# A nanobody on the helix and strand of an Amphi-Trp domain protein

Target, an Amphi-Trp domain-containing protein from Bacillota: MSAKKKQVLFSSEESRSIAEIGDFLIQAGQNLKNKGFFNLIQGDRKIGIRPSEATKLELRYEVKNEARYSFEIEIEWRPGSGNAADKVGIS

Starting design, a nanobody: DVQLVESGGGLVQPGGSLRLSCAASGRTSSIKVMGWFRQAPGKAREFVVAIGSFGIAYDAVSLEGRFTISRDNAKNTVYLQINSLRPEDTAVYYCASTVSSSLGEPVDESDFDYWGQGTLVTVSS

Predicted starting complex, target first:
Amino acid sequence: MSAKKKQVLFSSEESRSIAEIGDFLIQAGQNLKNKGFFNLIQGDRKIGIRPSEATKLELRYEVKNEARYSFEIEIEWRPGSGNAADKVGIS
Amino acid sequence: DVQLVESGGGLVQPGGSLRLSCAASGRTSSIKVMGWFRQAPGKAREFVVAIGSFGIAYDAVSLEGRFTISRDNAKNTVYLQINSLRPEDTAVYYCASTVSSSLGEPVDESDFDYWGQGTLVTVSS
Repeated sequence: MSAKKKQVLFSSEESRSIAEIGDFLIQAGQNLKNKGFFNLIQGDRKIGIRPSEATKLELRYEVKNEARYSFEIEIEWRPGSGNAADKVGIS
Repeated sequence: DVQLVESGGGLVQPGGSLRLSCAASGRTSSIKVMGWFRQAPGKAREFVVAIGSFGIAYDAVSLEGRFTISRDNAKNTVYLQINSLRPEDTAVYYCASTVSSSLGEPVDESDFDYWGQGTLVTVSS
């Protein structure tokens, strides 16, 4: 196991309507179901999100300081059998 | 109603690059996906690339990543960057948009509600 180094490969923080967030979930979900992956474009970068077969879904509903609510959807996986490169396509 | 206006077409040499623009107006808040199709002479209109919520991308597999879409939300405009142009890329390029939250598999023109009039890209042979 490599050291516990965190590398951020993509991040975005945007204020959007609930409807726009819903559209994202539908679109990401459609790609995951049909292709097993989805791509994100930010500026001139394209980041592929390609879960392996051994994928975990974590859901977390929290309140911070009695005032800020959050709902987190986390999809976690490891590279397959250790022979697949952990590669994010950028074109 | 949504109106789409393409620009940026023209004559280019093989190996060159070109950037097309598509400005949307009207009920732009209803748009869920915007993208590009193209139609070569004598051929059916084919899907190129599209962009959805939070930058979700749809690509035609056959185009080998030479076509990149981007978006400027402040201007309600999407762009198509075409690199390493080849004579077979000669086509009329159409901007399209849909109010549907999802597309078909494979993506085709029936998934889209509004269309521009197209812009001609000619790659010299």

Residues are numbered sequentially along each chain, not by an antibody scheme. Everything said here about structure and binding comes out of a structure prediction model; none of it has been measured in a laboratory.

## The site

The nanobody sits on a helical stretch of the target, from E20 to K35, and on the strand that follows, from F38 to Q42. The helical part mixes acids (E20, D23), polar side chains (Q27, Q30, N31, N34), a base (K35) and greasy residues (F24, I26, A28). R16 lies in a loop at one edge.

All three binder loops take part. In CDR1, K32 forms a salt bridge with the target's D23. In CDR2, S53, F54 and I56 lie along the helix, while G55 and A57 pair backbone to backbone with the target's I41 and N39. In CDR3, S101 and L103 reach D23, I26 and Q30. The working design begins as this starting design and changes only when an edit ranks better.

## CDR2 and CDR3 along the helix

Trial 1. The edit is G52E, in CDR2. The binder's G52 has no side chain and only grazes the target's Q27. What does a long, negatively charged side chain do here?

Prediction: the edit ranks worse, and the working design stays as it was. The model gives E52 no placement it trusts, so there are no new contacts to read. A likely reason is charge, since the target's acidic D23 is close by and would repel another acid.

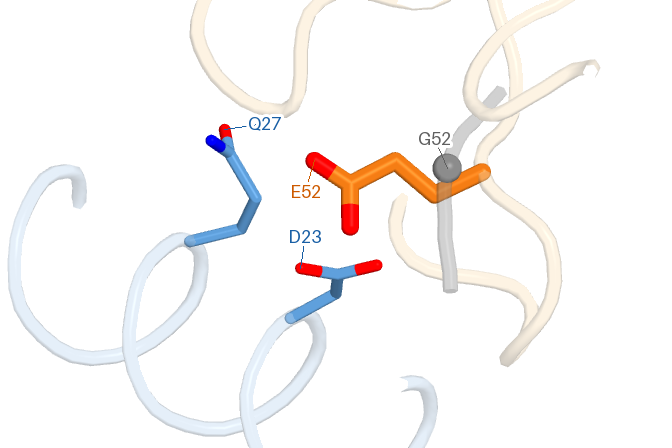
Close-up of G52E, with the old side chain in gray, the new one in orange and the target's D23 and Q27 in blue. Only one of the repeated predictions is pictured each time, with dashes for its possible hydrogen bonds; the text counts only contacts that most of the models share.

Trial 2. The edit is I56N, also in CDR2. The binder's I56 nestles among the target's F24, Q27, A28, F38 and L40. Can a polar side chain of similar size take its place?

Prediction: affinity is lower, and I56 is kept. N56 has no dependable pose. The surroundings are mostly greasy, so a polar amide probably gives up favorable contact there without gaining a good partner.

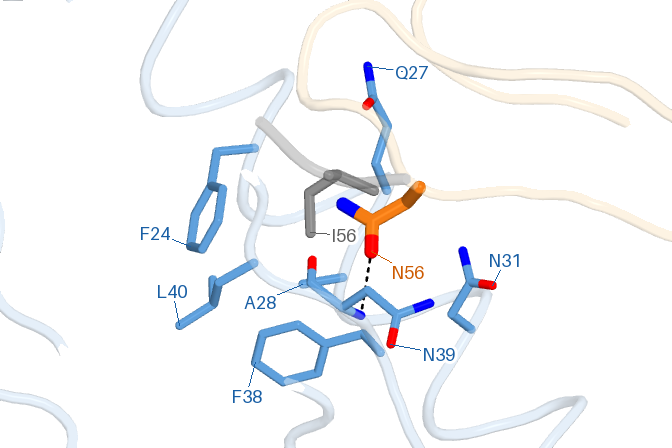
Close-up of I56N, with the target's F24, Q27, A28, N31, F38, N39 and L40.

Trial 3. The edit is S101G, in CDR3. The side chain of the binder's S101 hydrogen-bonds to the target's D23, and the residue also leans on I26. How much depends on that small side chain?

Prediction: binding is weaker, so S101 remains. The position of G101 is uncertain in the model. Glycine has no hydroxyl to offer D23, which may account for the loss.

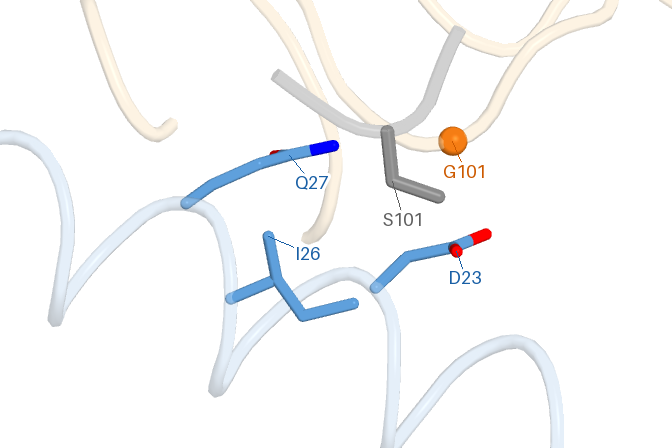
Close-up of S101G, with the target's D23, I26 and Q27.

Trial 4. The edit is S53L, in CDR2. The binder's S53 uses its side chain to hydrogen-bond to the backbone of the target's E20 and F24, and its own backbone bonds to Q27. It also touches D23 and F24. Would a larger, greasy side chain do better beside F24?

Prediction: the edit is expected to destabilize the complex, and S53 stays. No reliable pose emerges for L53. Leucine's side chain cannot form hydrogen bonds, so the serine's links to the helix backbone are probably missed.

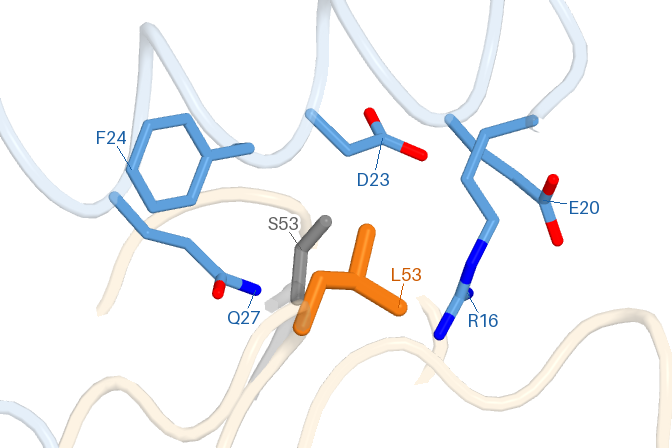
Close-up of S53L, with the target's R16, E20, D23, F24 and Q27.

Trial 5. The edit is E105F, in CDR3. The binder's E105 makes only slight contact with the target's N34 and K35. What happens when this acid becomes a large aromatic residue?

Prediction: affinity is higher, and E105F joins the working design. F105 now lies against Q30, N31, N34 and K35. Elsewhere, the binder's Y58 gains contact and a hydrogen bond with Q30, and the backbone of S101 bonds to Q27. In exchange, K32 loses its backbone bond to Q27 and F54 its contact with E14. The broad ring probably covers surface that the glutamate left mostly untouched.

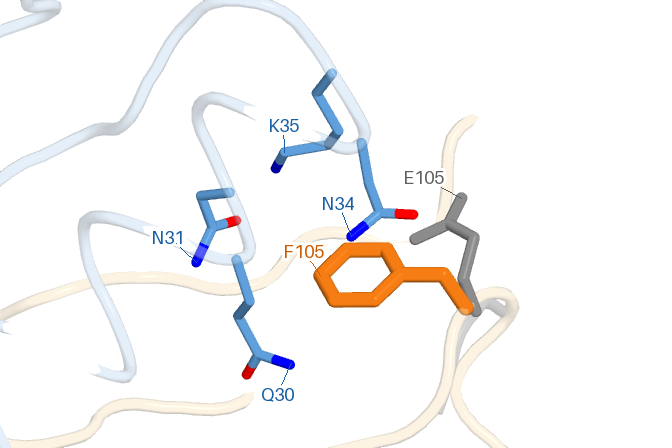
Close-up of E105F, with the target's Q30, N31, N34 and K35.

## The middle of CDR2 and the CDR1 loop

Trial 6. The edit is G55D, in CDR2. The binder's G55 pairs backbone to backbone with the target's I41. Does adding an acidic side chain disturb that pairing?

Prediction: the variant ranks worse than the working design, which is unchanged. The backbone pairing with I41 survives, and D55 even gains side-chain contact with I41. However, I56 loses its contact with L40, and Y58 its contact with Q30. A charged group beside a greasy isoleucine is a poor match, which may be part of the cost.

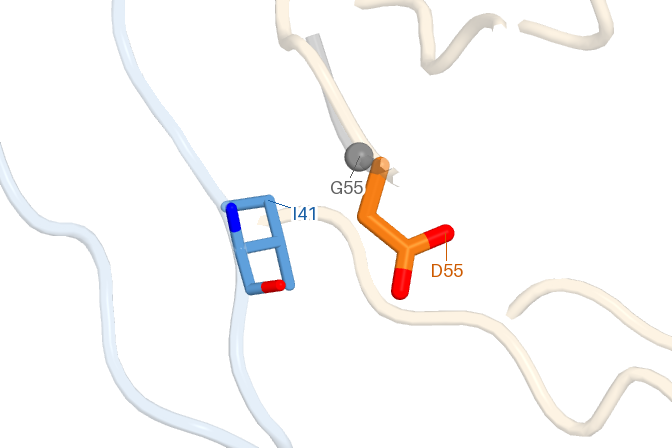
Close-up of G55D, with the target's I41.

Trial 7. The edit is G52D, in CDR2. As before, the binder's G52 only brushes the target's Q27. Aspartate is shorter than the glutamate of Trial 1 but carries the same charge. Is the shorter acid easier to accept?

Prediction: binding is far weaker, and G52 is retained. The model cannot place D52 with confidence. Shortening the side chain brings no relief, which fits the idea that negative charge is unwelcome near D23.

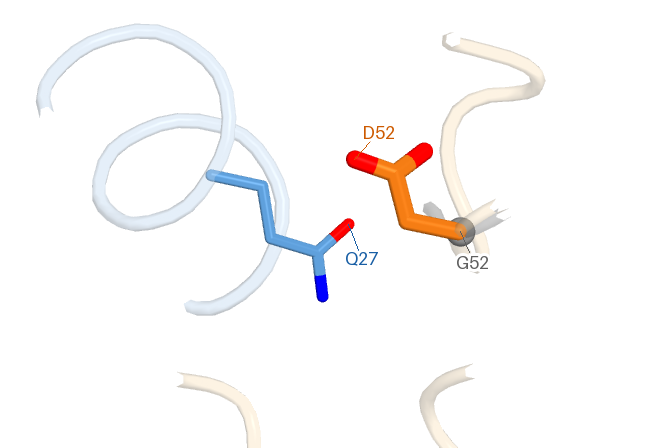
Close-up of G52D, the variant laid onto the earlier design's pose, with the target's Q27.

Trial 8. The edit is K32N, in CDR1. In the working design the binder's K32 touches the target's D23 and holds it in a salt bridge. What happens when a long, charged side chain gives way to a shorter, neutral one?

Prediction: the edit ranks better, and K32N is carried forward. N32 hydrogen-bonds to both D23 and Q27. Meanwhile S53 loses its bond to the backbone of E20 and its contacts with D23 and F24. Asparagine's polar amide suits both an acid and another amide, but the list of gains and losses does not by itself explain the improvement.

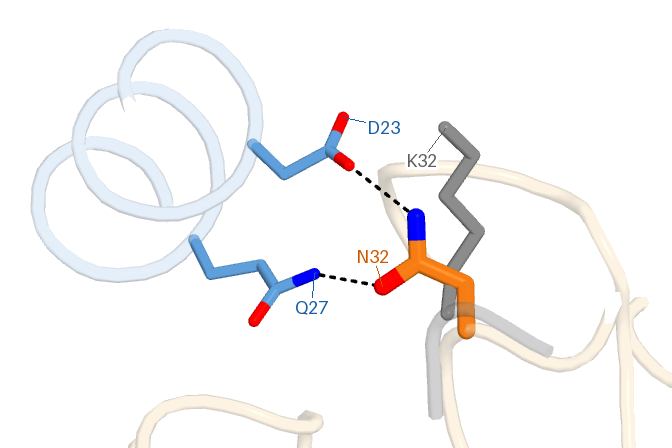
Close-up of K32N, with the target's D23 and Q27.

## From R16 to the strand, across CDR2 and CDR3

Trial 9. The edit is F54Q, in CDR2. The binder's F54 rests on the target's R16, E20 and F24. Two of those three are charged, so would a polar side chain fit?

Prediction: the edit is expected to destabilize the complex strongly, and F54 stays. Q54 has no trustworthy pose. Its polar amide is probably a poor substitute for a greasy side chain beside F24.

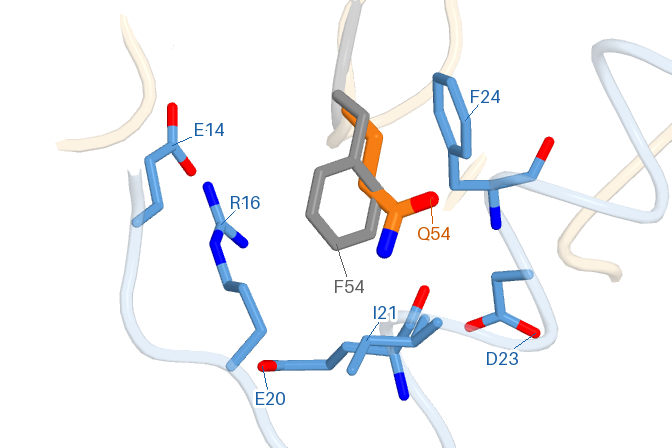
Close-up of F54Q, the variant laid onto the earlier design's pose, with the target's E14, R16, E20, I21, D23 and F24.

Trial 10. The edit is F54L, at the same position. F54 still touches R16, E20 and F24. Leucine stays greasy but gives up the aromatic ring. Is the ring needed?

Prediction: affinity is about level with that of the working design, which keeps F54. L54 touches the same three residues, and its backbone gains a hydrogen bond to the target's Q42. The likely inference is that a greasy character matters more here than an aromatic ring.

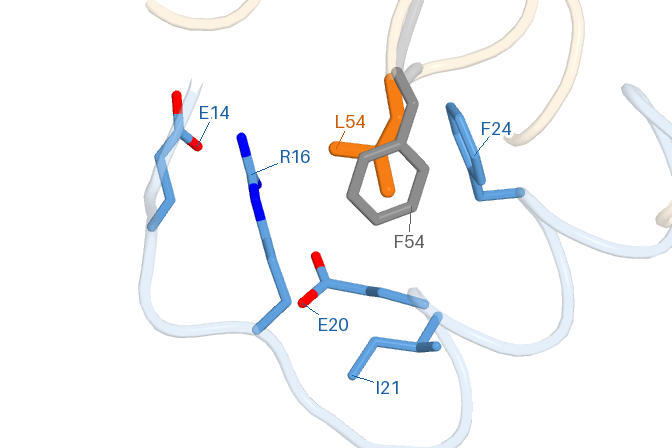
Close-up of F54L, with the target's E14, R16, E20, I21 and F24.

Trial 11. The edit is F105G, in CDR3. The binder's F105 covers the target's Q30, N31, N34 and K35. What is left if the side chain is removed altogether?

Prediction: binding is far weaker, and F105 is kept. G105 holds no steady contact with the target. With no side chain, glycine cannot cover the surface that the ring did.

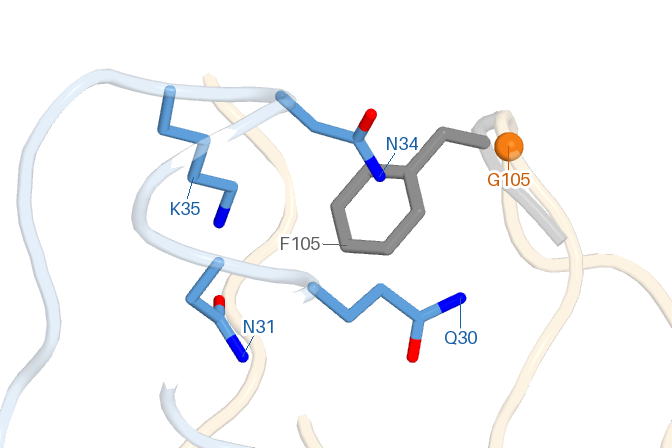
Close-up of F105G, with the target's Q30, N31, N34 and K35.

Trial 12. The edit is D59L, in CDR2. In the working design the side chain of the binder's D59 hydrogen-bonds to the target's N39, while its backbone bonds to K35. Can a greasy side chain serve as well?

Prediction: the variant ranks worse, so D59 remains. L59 keeps the backbone bond to K35 but loses the bond to N39. Leucine has no polar group to replace it, which is the probable cause.

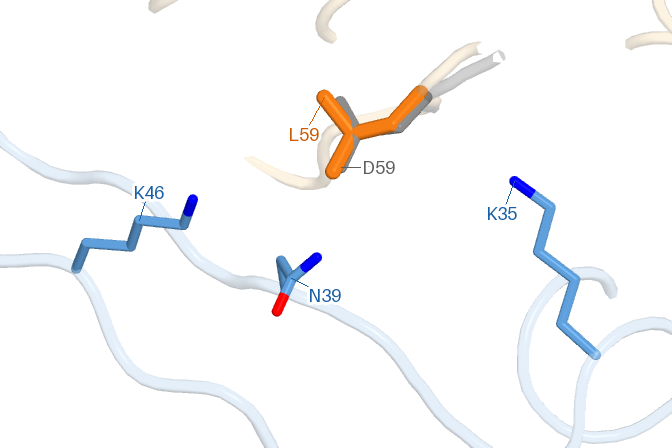
Close-up of D59L, with the target's K35, N39 and K46.

Trial 13. The edit is F54M, in CDR2. F54 lies against R16, E20 and F24. Methionine is greasy like leucine, but longer and unbranched. Does that shape change anything?

Prediction: the edit is expected to stabilize the complex, and F54M enters the working design. M54 touches the same three residues as F54 did, so the contacts do not explain the gain. A flexible, greasy chain may simply settle better between charged and aromatic neighbors.

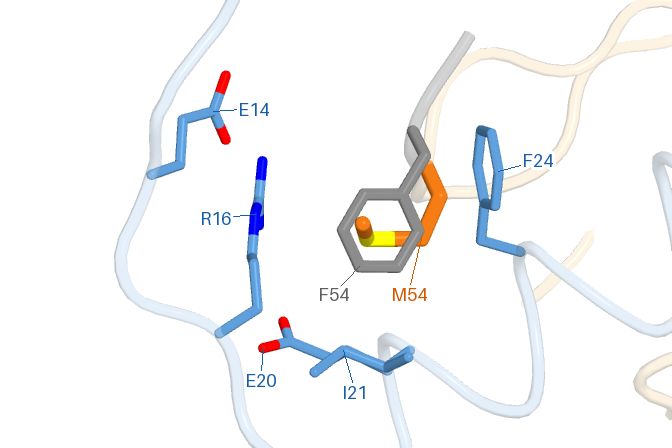
Close-up of F54M, with the target's E14, R16, E20, I21 and F24.

Trial 14. The edit is F105L, in CDR3. F105 again spans Q30, N31, N34 and K35. Leucine is greasy too, but smaller and without a ring. Is that enough here?

Prediction: affinity is far lower, and F105 holds its place. L105 reaches only Q30 and N34, losing N31 and K35. The smaller side chain probably covers too little of this patch.

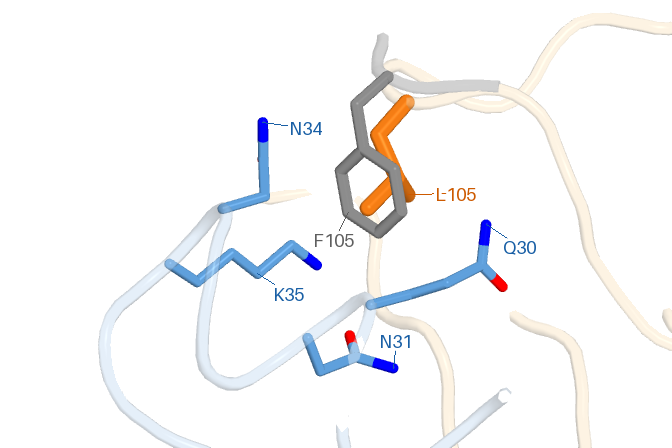
Close-up of F105L, with the target's Q30, N31, N34 and K35.

Trial 15. The edit is M54Y, in CDR2. The binder's M54 sits on R16, E20 and F24. Tyrosine brings back an aromatic ring, now with a hydroxyl. Does it improve on methionine?

Prediction: binding is weaker, and M54 stays. Y54 touches E14, R16 and F24, and its backbone bonds to Q42, but contact with E20 is gone. The bulkier, more rigid ring may fit this spot less well than the flexible chain.

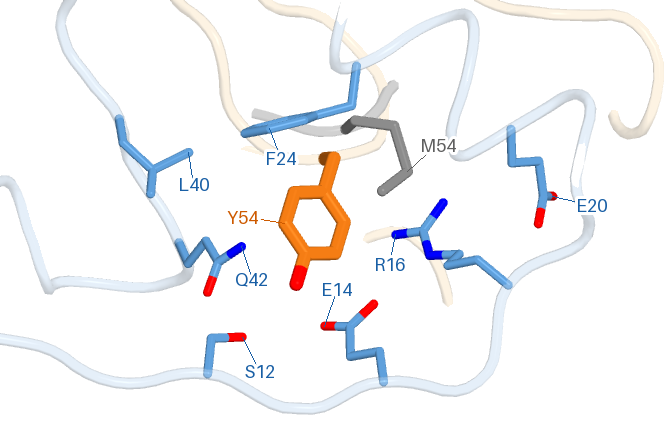
Close-up of M54Y, with the target's S12, E14, R16, E20, F24, L40 and Q42.

Trial 16. The edit is G52D once more, now with N32, M54 and F105 in place. G52 still only skims Q27. Do the altered surroundings make room for the acid?

Prediction: the edit ranks far worse, and the working design is unchanged. D52 again lacks a credible pose. The new neighbors do not rescue it, in keeping with a clash of charge near D23.

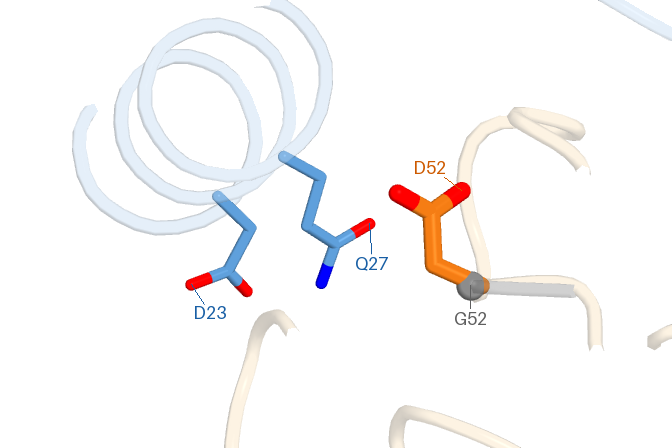
Close-up of G52D, the variant laid onto the earlier design's pose, with the target's D23 and Q27.

## The whole interface

The best design overall is the one reached in Trial 13, which carries E105F + K32N + F54M. It is predicted to rank far better than the starting design, although the model is only moderately confident in its interface.

Final design: DVQLVESGGGLVQPGGSLRLSCAASGRTSSINVMGWFRQAPGKAREFVVAIGSMGIAYDAVSLEGRFTISRDNAKNTVYLQINSLRPEDTAVYYCASTVSSSLGFPVDESDFDYWGQGTLVTVSS

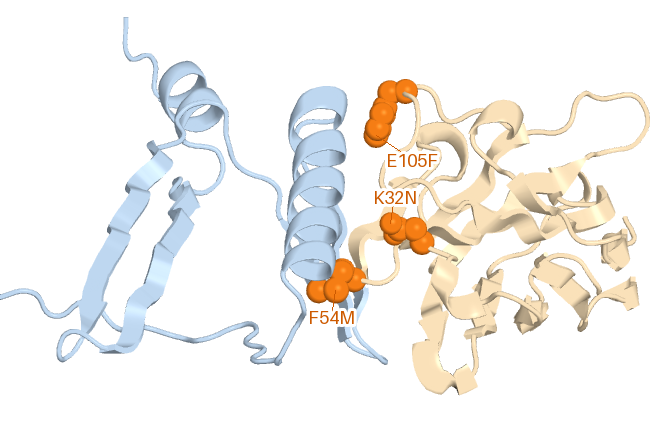
The whole final complex, with the target in pale blue, the binder in pale orange and the side chains that differ from the start as orange spheres.

## What this target wants from a binder

The predictions favor a large aromatic side chain at position 105, over the target's Q30, N31, N34 and K35. Phenylalanine ranks above glutamate, glycine and leucine, so greasiness alone does not seem to be enough.

Position 54, near R16, E20 and F24, favors a greasy side chain, and methionine does best. Leucine matches phenylalanine, tyrosine falls below methionine, and polar glutamine does badly. Position 56 also favors a greasy residue, though asparagine is the only alternative tried.

Small polar side chains suit the stretch around D23 and Q27. Asparagine ranks above lysine at position 32, and serine is favored over leucine at 53 and over glycine at 101. At position 59, aspartate is favored over leucine, probably for its bond to N39.

Glycine is favored at 52 and 55. Acids do poorly at both, but no other kind of side chain is tried, so the effects of charge and bulk remain entangled. Above all, the predictions advise against adding an acid near D23, putting a polar amide in the greasy parts of CDR2, or shrinking the aromatic residue at 105.